Scientist: The target is a LuxR family transcriptional regulator, with this sequence: MNSHLLFPQIGKVIASTGSRHFPRHLHDLIQTHLTIDATHIRQLRIDPACASQPDATLISETVFSAGDTGDGFDDPARLHLARRKDGFRYEITVLRADTRVGFSATDRSRLEDISPLLLPMLEKHINALQPAAPLPADPDSLEQRFLERLRQTGIRLSEREMQVCEGLLAGRTAPQQAEHLRLKVNTVESYLRRAAIKLGISGRHSLMRWMYAEI

The starting minibinder is: SRYESLIRWFASDGSDFSQVLYFDTKKGEVQIERDPDDGRFYVYLNPEYVFENADVDEVIEFVEAL

Computed backbone of the complex, before any changes:
Amino acid sequence: MNSHLLFPQIGKVIASTGSRHFPRHLHDLIQTHLTIDATHIRQLRIDPACASQPDATLISETVFSAGDTGDGFDDPARLHLARRKDGFRYEITVLRADTRVGFSATDRSRLEDISPLLLPMLEKHINALQPAAPLPADPDSLEQRFLERLRQTGIRLSEREMQVCEGLLAGRTAPQQAEHLRLKVNTVESYLRRAAIKLGISGRHSLMRWMYAEI
Amino acid sequence: SRYESLIRWFASDGSDFSQVLYFDTKKGEVQIERDPDDGRFYVYLNPEYVFENADVDEVIEFVEAL
């Protein structure tokens, strides 16, 4: 382990909490400990009645890779970390291209040694998560484009329908929106369905296409 | 091909939920999102939206040509 790289990378992970840059910085932090080619982060909701079952509901997931893996991802090697807290399961999976030597017991021990740092960092990030930001960096300009498009089309949405569309544009899943708005997931899904019918969309990317379509 | 196996691996997981992949290219950070509702891949050369297709082979071809 190179300690000269460790503390600067910890700082970058902290600074990127809730942003689209977090997966990259988490990946780079883990790279100071062991060789990896990708990092996969997940949050799942665990039903207390089914805690011993594989029936967890996926809330969010993201993969980051530093790039050129060639043919090495047909069957990558994996190591898994997980933590349960407050009805959620937080997972970090690191992957190594199959063109490399697989993970050793030493590699597993190295990852486990830093897991008490990594898993709380992931929890904090997910709780602070910002939009995926594939659009212009200014959220107000995205909202302005959405409002202008509604004006151009004459389509009227309810207050809740507007809120769930804003959640879609922010990159939130229906479960994430339910937590954000303090509604049940079924309620958010109902508003999303109603908005989708009015706009002729099916999800975030079709909403984006609708917003930028020529009239 | 530099990114094909990674993109195929990404596309082979989680067909039932939204997935996001970030990776570096010489042109910048690429982001690929799979929309679970329409099954299409949306490609960004961050922060700009640059491509979409339902066919992973078309996505791979686009990324490899960057």
């Amino acid at each position: 382990m190179n300690s000269h790289l460790l503390f600067p990378q910890i700082g970058k992970v902290i600074a990127s909490t809730g942003s689209r840059h977090f997966p990259r910085h988490l990946h780079d932090l883990i790279q100071t400990h062991l060789t990896i080619d990708a990092t996969h982060i997940r949050q799942l909701r665990i039903d207390p009645a089914c805690a011993s079952q594989p029936d967890a509901t996926l809330i969010s997931e993201t993969v980051f890779s530093a790039g050129d893996t060639g043919d090495g991802f047909d069957d990558p090697a994996r190591l898994h970390l997980a933590r349960r807290k407050d009805g959620f399961r937080y997972e970090i999976t690191v992957l190594r291209a199959d063109t490399r030597v697989g993970f050793s017991a030493t590699d597993r021990s190295r990852l486990e040694d830093i897991s008490p740092l990594l898993l709380p960092m992931l929890e904090k990030h997910i709780n602070a998560l910002q939009p995926a930001a594939p659009l212009p960096a200014d959220p107000d300009s995205l909202e302005q484009r959405f409002l202008e498009r509604l004006r151009q089309t004459g389509i009227r949405l309810s207050e809740r329908e507007m809120q769930v569309c804003e959640g879609l544009l922010a990159g939130r899943t229906a479960p994430q929106q339910a937590e954000h708005l303090r509604l049940k997931v079924n309620t958010v899904e109902s508003y999303l369905r109603r908005a989708a019918i009015k706009l002729g969309i099916s999800g975030r990317h079709s909403l984006m296409r609708w917003m930028y379509a020529e009239i | 091909s530099r990114y094909e196996s990674l993109i195929r691996w990404f596309a082979s997981d989680g067909s039932d939920f939204s997935q996001v992949l970030y990776f570096d290219t010489k042109k910048g950070e690429v982001q690929i999102e799979r929309d679970p509702d329409d099954g299409r891949f949306y490609v960004y050369l961050n922060p700009e939206y640059v491509f979409e297709n339902a066919d992973v082979d078309e996505v791979i071809e686009f990324v490899e040509a960057l």

Colleague: All structures and binding changes here are computed predictions, not laboratory measurements.

Scientist: How does the variant with Ser5 to Thr, in the binder's first helix, bind compared with the starting design?

Colleague: It is predicted to bind far more weakly. Ser5 hydrogen-bonds to the backbone of target Gly70, Gly72 and Phe73. Thr loses the Gly70 bond, and binder Arg2 loses its backbone bonds to the same loop, perhaps because the extra methyl group disturbs a close fit. The start remains the template, the best design so far, on which the next variant is built.

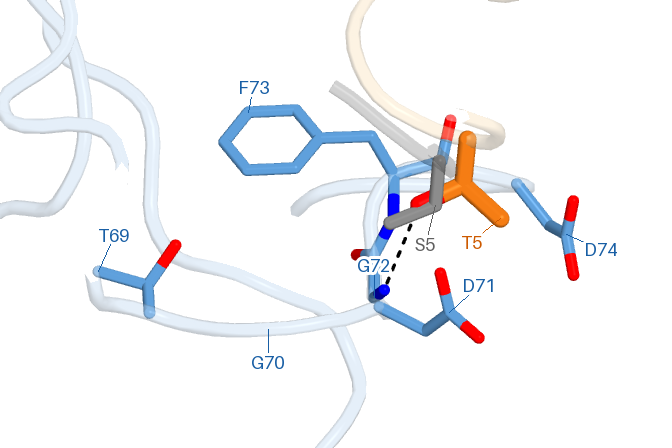
Ser5 to Thr, with the old side chain gray, the new one orange and target residues Thr69 through Asp74 blue. Each close-up shows one of several predicted models, with close polar atoms joined by dashes; only those that persist from model to model count as bonds in the text.

Scientist: Should Arg40 to Thr, in the binder's third strand, be avoided?

Colleague: Not necessarily; it is predicted to be about neutral. Neither residue makes a steady contact with the target. Binder Gln19 and Val20 gain hydrogen bonds to target Glu61, without evident benefit, and the substitution is not kept.

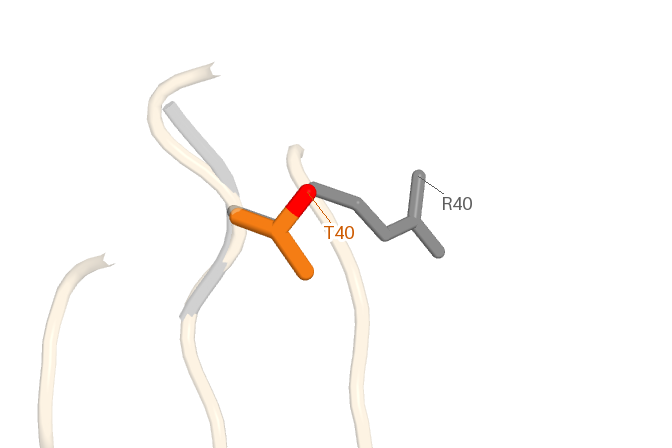
Arg40 to Thr, with the old binder laid onto the new pose and no target residue near enough to draw.

Scientist: Does Gln19 to Arg, in the binder's first strand, sacrifice binding strength?

Colleague: Yes, predicted strength falls. Gln19 rests against target Glu61, and Arg adds a salt bridge to it. Other contacts form too, but binder Arg2 and Tyr3 lose part of their hold on the target loop at Gly67 to Thr69, which may outweigh the new charge pair.

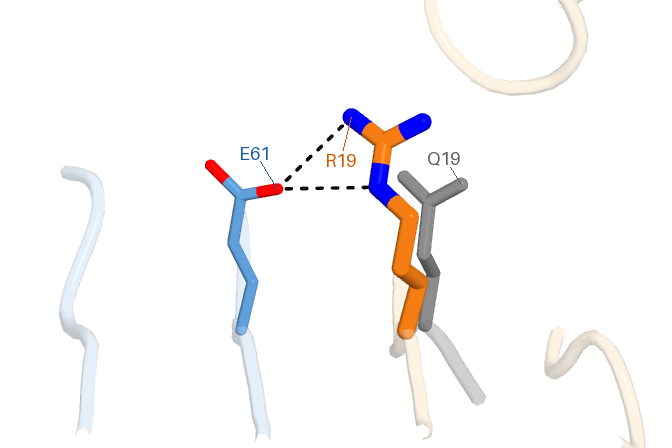
Gln19 to Arg beside target Glu61.

Scientist: Describe how the variant with Asp24 to Thr, further along that strand, compares with the template.

Colleague: It is expected to bind much more weakly. Asp24 forms a salt bridge with target Arg24 and touches target Ala66. The variant cannot be placed on the target reliably, so its contacts are unknown, but losing the negative charge is a plausible cause.

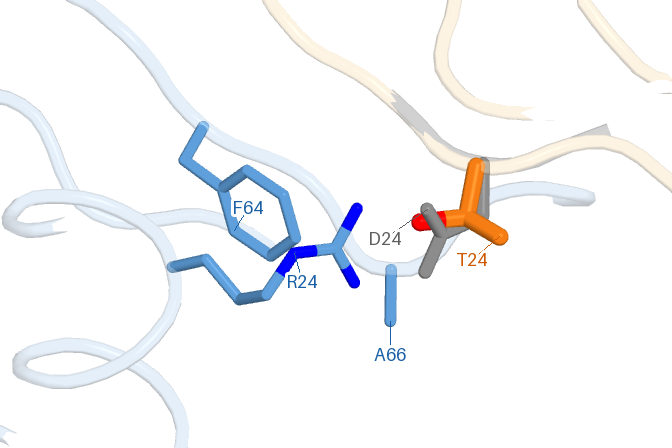
Asp24 to Thr, laid onto the template's pose, near target Arg24, Phe64 and Ala66.

Scientist: Should Leu21 to Glu, in the middle of the same strand, be avoided?

Colleague: Yes, modelled binding drops steeply. Leu21 lies against target Val63, and with Glu no dependable complex emerges. A carboxylate is probably costly to bury against that hydrophobic side chain.

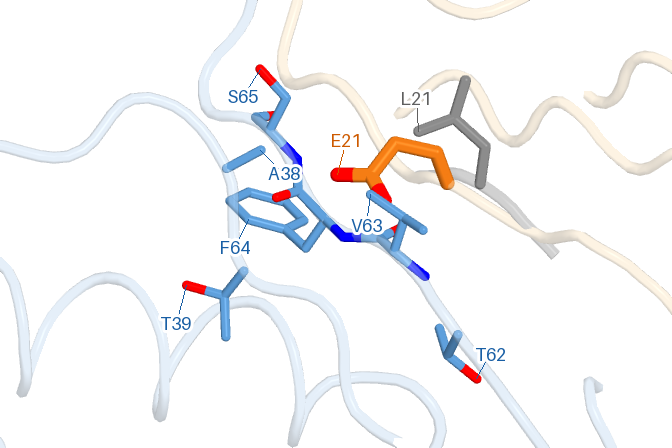
Leu21 to Glu, laid onto the template's pose, with target Ala38, Thr39 and Thr62 through Ser65.

Scientist: Back at binder position 19, does Gln19 to Tyr cost binding strength?

Colleague: Yes, the prediction is weaker binding. Tyr leans on target Glu61 just as Gln does, so the contacts don't explain the loss. With Arg also unfavorable, this position may simply be ill suited to larger side chains.

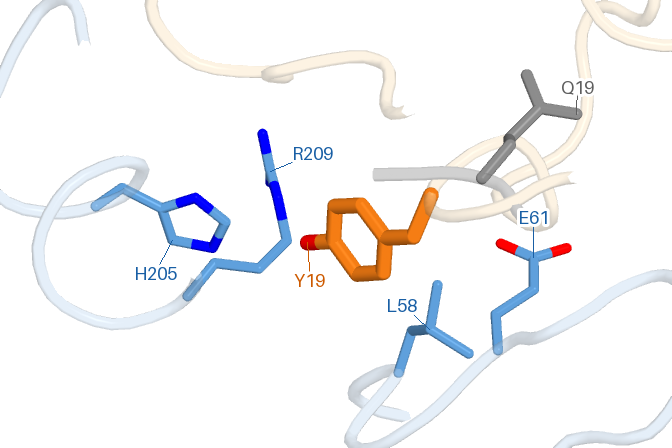
Gln19 to Tyr among target Leu58, Glu61, His205 and Arg209.

Scientist: How does the neighboring substitution, Val20 to Thr, compare with the template?

Colleague: It is predicted to bind more tightly, and becomes the template. Val20 touches target Thr62 and pairs its backbone with target Val63. Thr gives up the Thr62 contact but pairs with both Glu61 and Val63. The binder shifts, and its Ser18 and Gln19 also hydrogen-bond to target Glu61. Thr keeps the branched shape that suits strands, and the gain may come from longer strand pairing, since its hydroxyl shows no bond to the target.

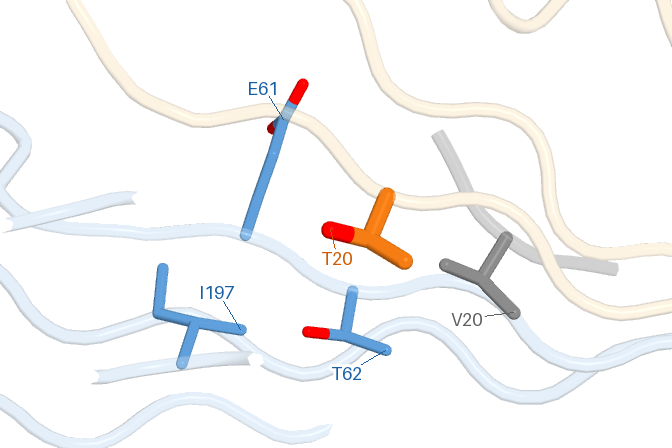
Val20 to Thr with target Glu61, Thr62 and Ile197.

Scientist: Should Asp24 to Met, together with Asp37 to His in a binder loop, be avoided?

Colleague: Yes, computed binding declines. In a shifted pose, Met24 contacts target Phe64 and Ala66 and pairs with the backbone of Ser65, but the salt bridge to target Arg24 is gone. Asp37 only grazes target Asn186 and Ser190, and His makes no lasting contact. The missing bridge would fit the Thr24 result, though the two substitutions cannot be separated here.

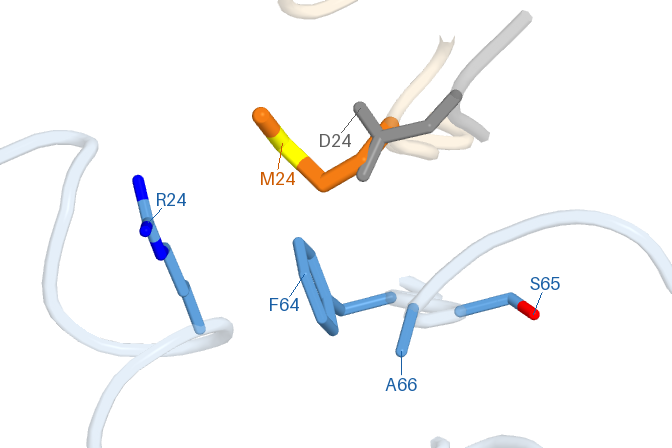
Asp24 to Met with target Arg24, Phe64, Ser65 and Ala66.

Scientist: Does Ser18 to Asp, early in the binder's first strand, sacrifice strength?

Colleague: No, predicted strength improves. Ser18 pairs its backbone with target Glu61. Asp keeps that bond, adds one to target Ile59, sits against Ser60 and hydrogen-bonds to His205. Extending the pairing between the two strands likely helps. Asp18 joins Thr20 in the template.

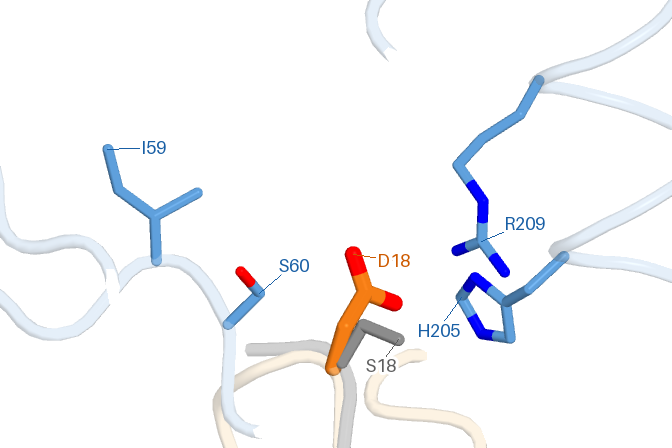
Ser18 to Asp, with the old binder laid onto the new pose, near target Ile59, Ser60, His205 and Arg209.

Scientist: Describe how the variant with Phe17 to Leu, in the loop just before that strand, binds.

Colleague: Far more weakly than the template, by prediction. Phe17 spreads across target Leu58, Ile59 and Glu61, whereas Leu reaches only Leu58. The binder moves, and its Asp18 loses the backbone bond to target Ile59, so Leu may unsettle the end of the paired strand.

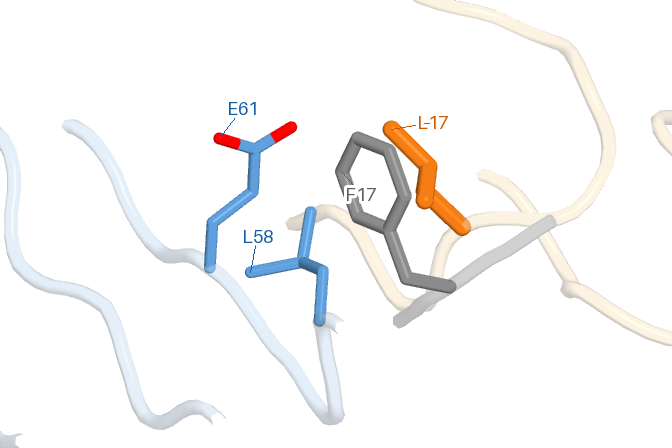
Phe17 to Leu, with the old binder laid onto the new pose, beside target Leu58 and Glu61.

Scientist: Should the combination of Phe23 to Gln and Tyr44 to Thr, in the binder's first and third strands, be avoided?

Colleague: Yes, binding is expected to drop. Phe23 rests on target Ser65, while Gln hydrogen-bonds to Ser65 and Gly67 instead. Binder position 44 only brushes the target either way. The pose changes, and binder Tyr3, Leu6 and Asp18 lose contacts. The new polar bonds apparently fail to compensate, but neither substitution can be blamed alone.

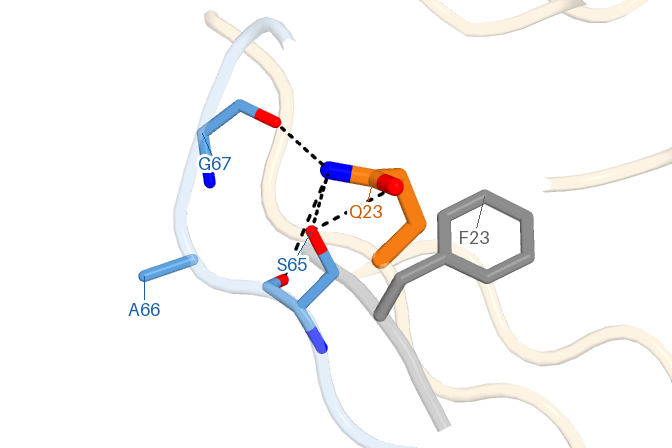
Phe23 to Gln with target Ser65, Ala66 and Gly67.

Scientist: Does Tyr3 to Leu, in the binder's N-terminal loop, combined with Phe23 to Tyr, sacrifice strength?

Colleague: Yes, a great deal of predicted strength. Tyr3 lies against target Asp68, and Leu has no stable contact. Tyr23 stays on target Ser65 and adds a hydrogen bond to the Asp68 backbone, yet binder Arg2 and Ser5 lose bonds to target Thr69 and Gly70. Together the substitutions seem to loosen the grip on that loop.

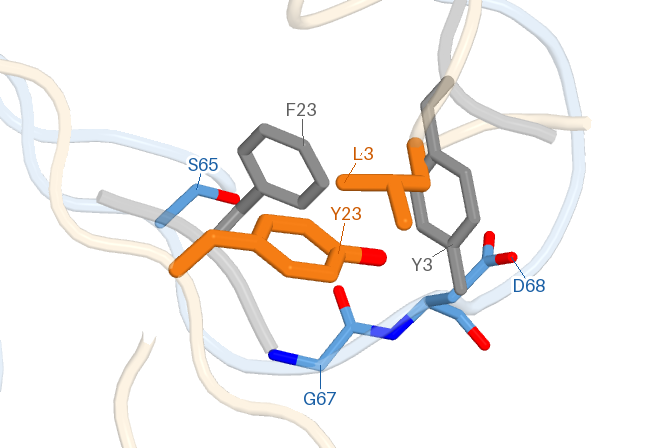
Phe23 to Tyr and Tyr3 to Leu with target Ser65, Gly67 and Asp68.

Scientist: How does the variant with Leu21 to Ile and Tyr22 to Asn, both in the first strand, compare with the template?

Colleague: Its modelled binding is far weaker. In the template, Leu21 meets target Val63, while Tyr22 covers target Arg20, Pro23, Thr62 and Phe64 and pairs with the backbone of Val63 and Ser65. The variant has no trustworthy pose. Losing the broad aromatic surface is a reasonable suspect, although Ile may contribute.

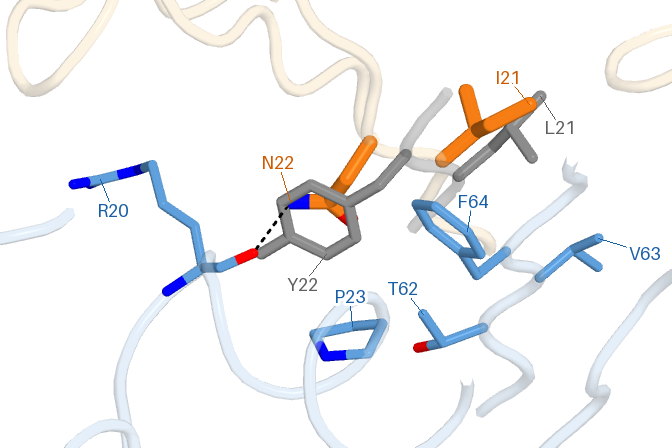
Tyr22 to Asn and Leu21 to Ile with target Arg20, Pro23 and Thr62 through Phe64.

Scientist: Should Phe17 to Gly, in the binder's loop before that strand, be avoided?

Colleague: Not necessarily; computed binding is about the same. Gly hardly reaches target Leu58 and Ile59, but the binder resettles, bringing its Ser15 against target Leu58 and its Tyr42 against target Arg194. The ring therefore looks dispensable. Unlike Leu, Gly preserves the bond from binder Asp18 to target Ile59, which may explain the difference. The template is unchanged.

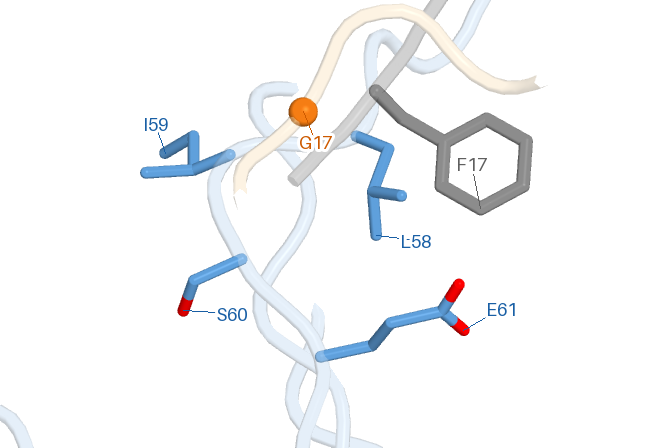
Phe17 to Gly alongside target Leu58 through Glu61.

Scientist: Does Thr20 to Arg in the first strand, with Tyr44 to Asn in the third, cost binding strength?

Colleague: Yes, the predicted loss is large. Arg keeps the backbone bonds to target Glu61 and Val63 but puts a positive charge near target Arg209. Asn44 loses a faint contact with target Arg204, and binder Asn46 parts from target Arg20. Charge repulsion is a plausible cause, though neither substitution is tested alone.

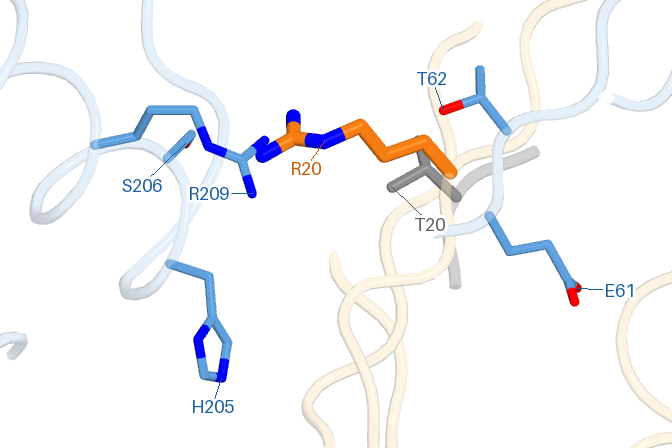
Thr20 to Arg with target Glu61, Thr62, His205, Ser206 and Arg209.

Scientist: Describe how the variant with Tyr3 to Gly, near the binder's N-terminus, binds.

Colleague: It is expected to bind far more weakly than the template. The contact with target Asp68 disappears, and Gly merely skims target Gly70. Binder Arg2 loses its backbone bond to target Thr69, and binder Asp24 leaves target Ala66. The Leu3 variant loses that same bond, suggesting that the ring helps seat the N-terminus.

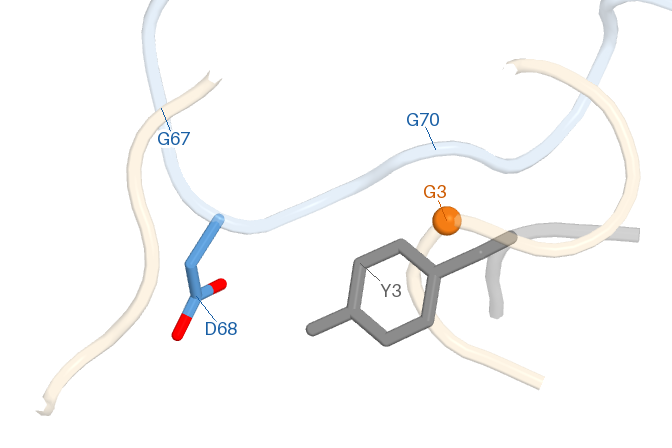
Tyr3 to Gly with target Gly67, Asp68 and Gly70.

Scientist: Should Asp13 to Leu, in the binder's first helix, together with Phe17 to Gly, be avoided?

Colleague: No, the pair boosts predicted binding, and both are kept. Asp13 forms a salt bridge with target Arg42 but sits near the like charge of target Glu61. Leu instead fits against target His40 and Glu61, while Gly17 again has little contact. The binder shifts, so its Glu33 forms a salt bridge with target Arg194, and its Tyr44 and Pro47 meet target Tyr191 and Leu183. Since Gly17 alone is neutral, Leu13 probably drives the gain by trading repulsion for packing, though it may depend on Gly17.

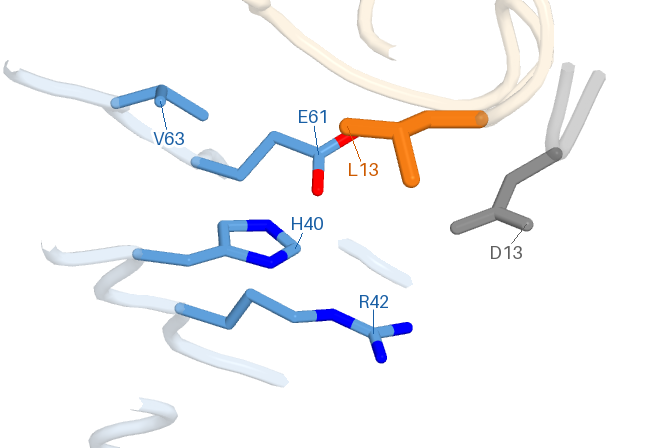
Asp13 to Leu with target His40, Arg42, Glu61 and Val63.

Scientist: Which design ranks highest overall?

Colleague: That last variant, carrying Asp13 to Leu, Phe17 to Gly, Ser18 to Asp and Val20 to Thr. Its interface is confidently modelled, and its predicted binding is far better than the start's. Its sequence is: SRYESLIRWFASLGSDGDQTLYFDTKKGEVQIERDPDDGRFYVYLNPEYVFENADVDEVIEFVEAL

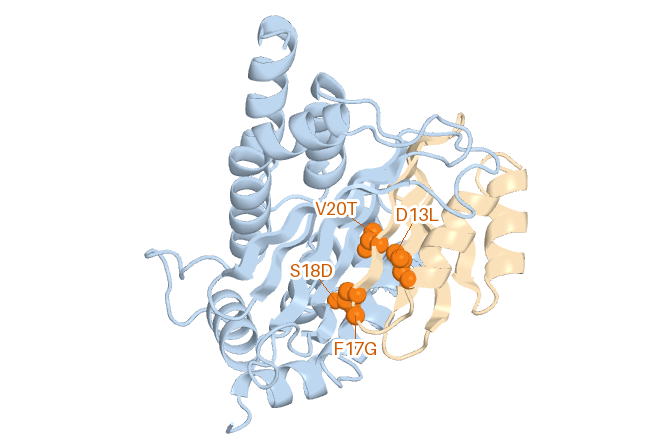
The whole final complex, with the target pale blue, the binder pale orange and side chains that differ from the start as orange spheres.

Scientist: What does this target want from a binder?

Colleague: The predictions favor a strand that pairs with the target backbone from Ile59 to Ser65, through binder Asp18, Thr20 and Tyr22. Along it, they prefer Gln19 beside target Glu61, hydrophobic Leu21 on target Val63, and acidic Asp24 facing target Arg24. Aromatic Tyr22 and Phe23 also look useful, though they are changed only in pairs of substitutions.

They also favor holding the target loop from Asp68 to Phe73 with the binder's Arg2 backbone, aromatic Tyr3 and small, polar Ser5. On the helix, Trp9, never varied, covers a largely hydrophobic patch, and Leu13, accompanied by Gly17, sits against target His40. The binder's later strands meet the target helix around Arg194, but those contacts are not tested individually.

On the binder, the predictions argue against charge at position 21, larger side chains at 5 and 19, Leu at 17, losing the ring at 3 or the acid at 24, and probably a positive charge at 20. An added salt bridge or hydrogen bond tends not to pay when the strand pairing or the hold on the loop weakens.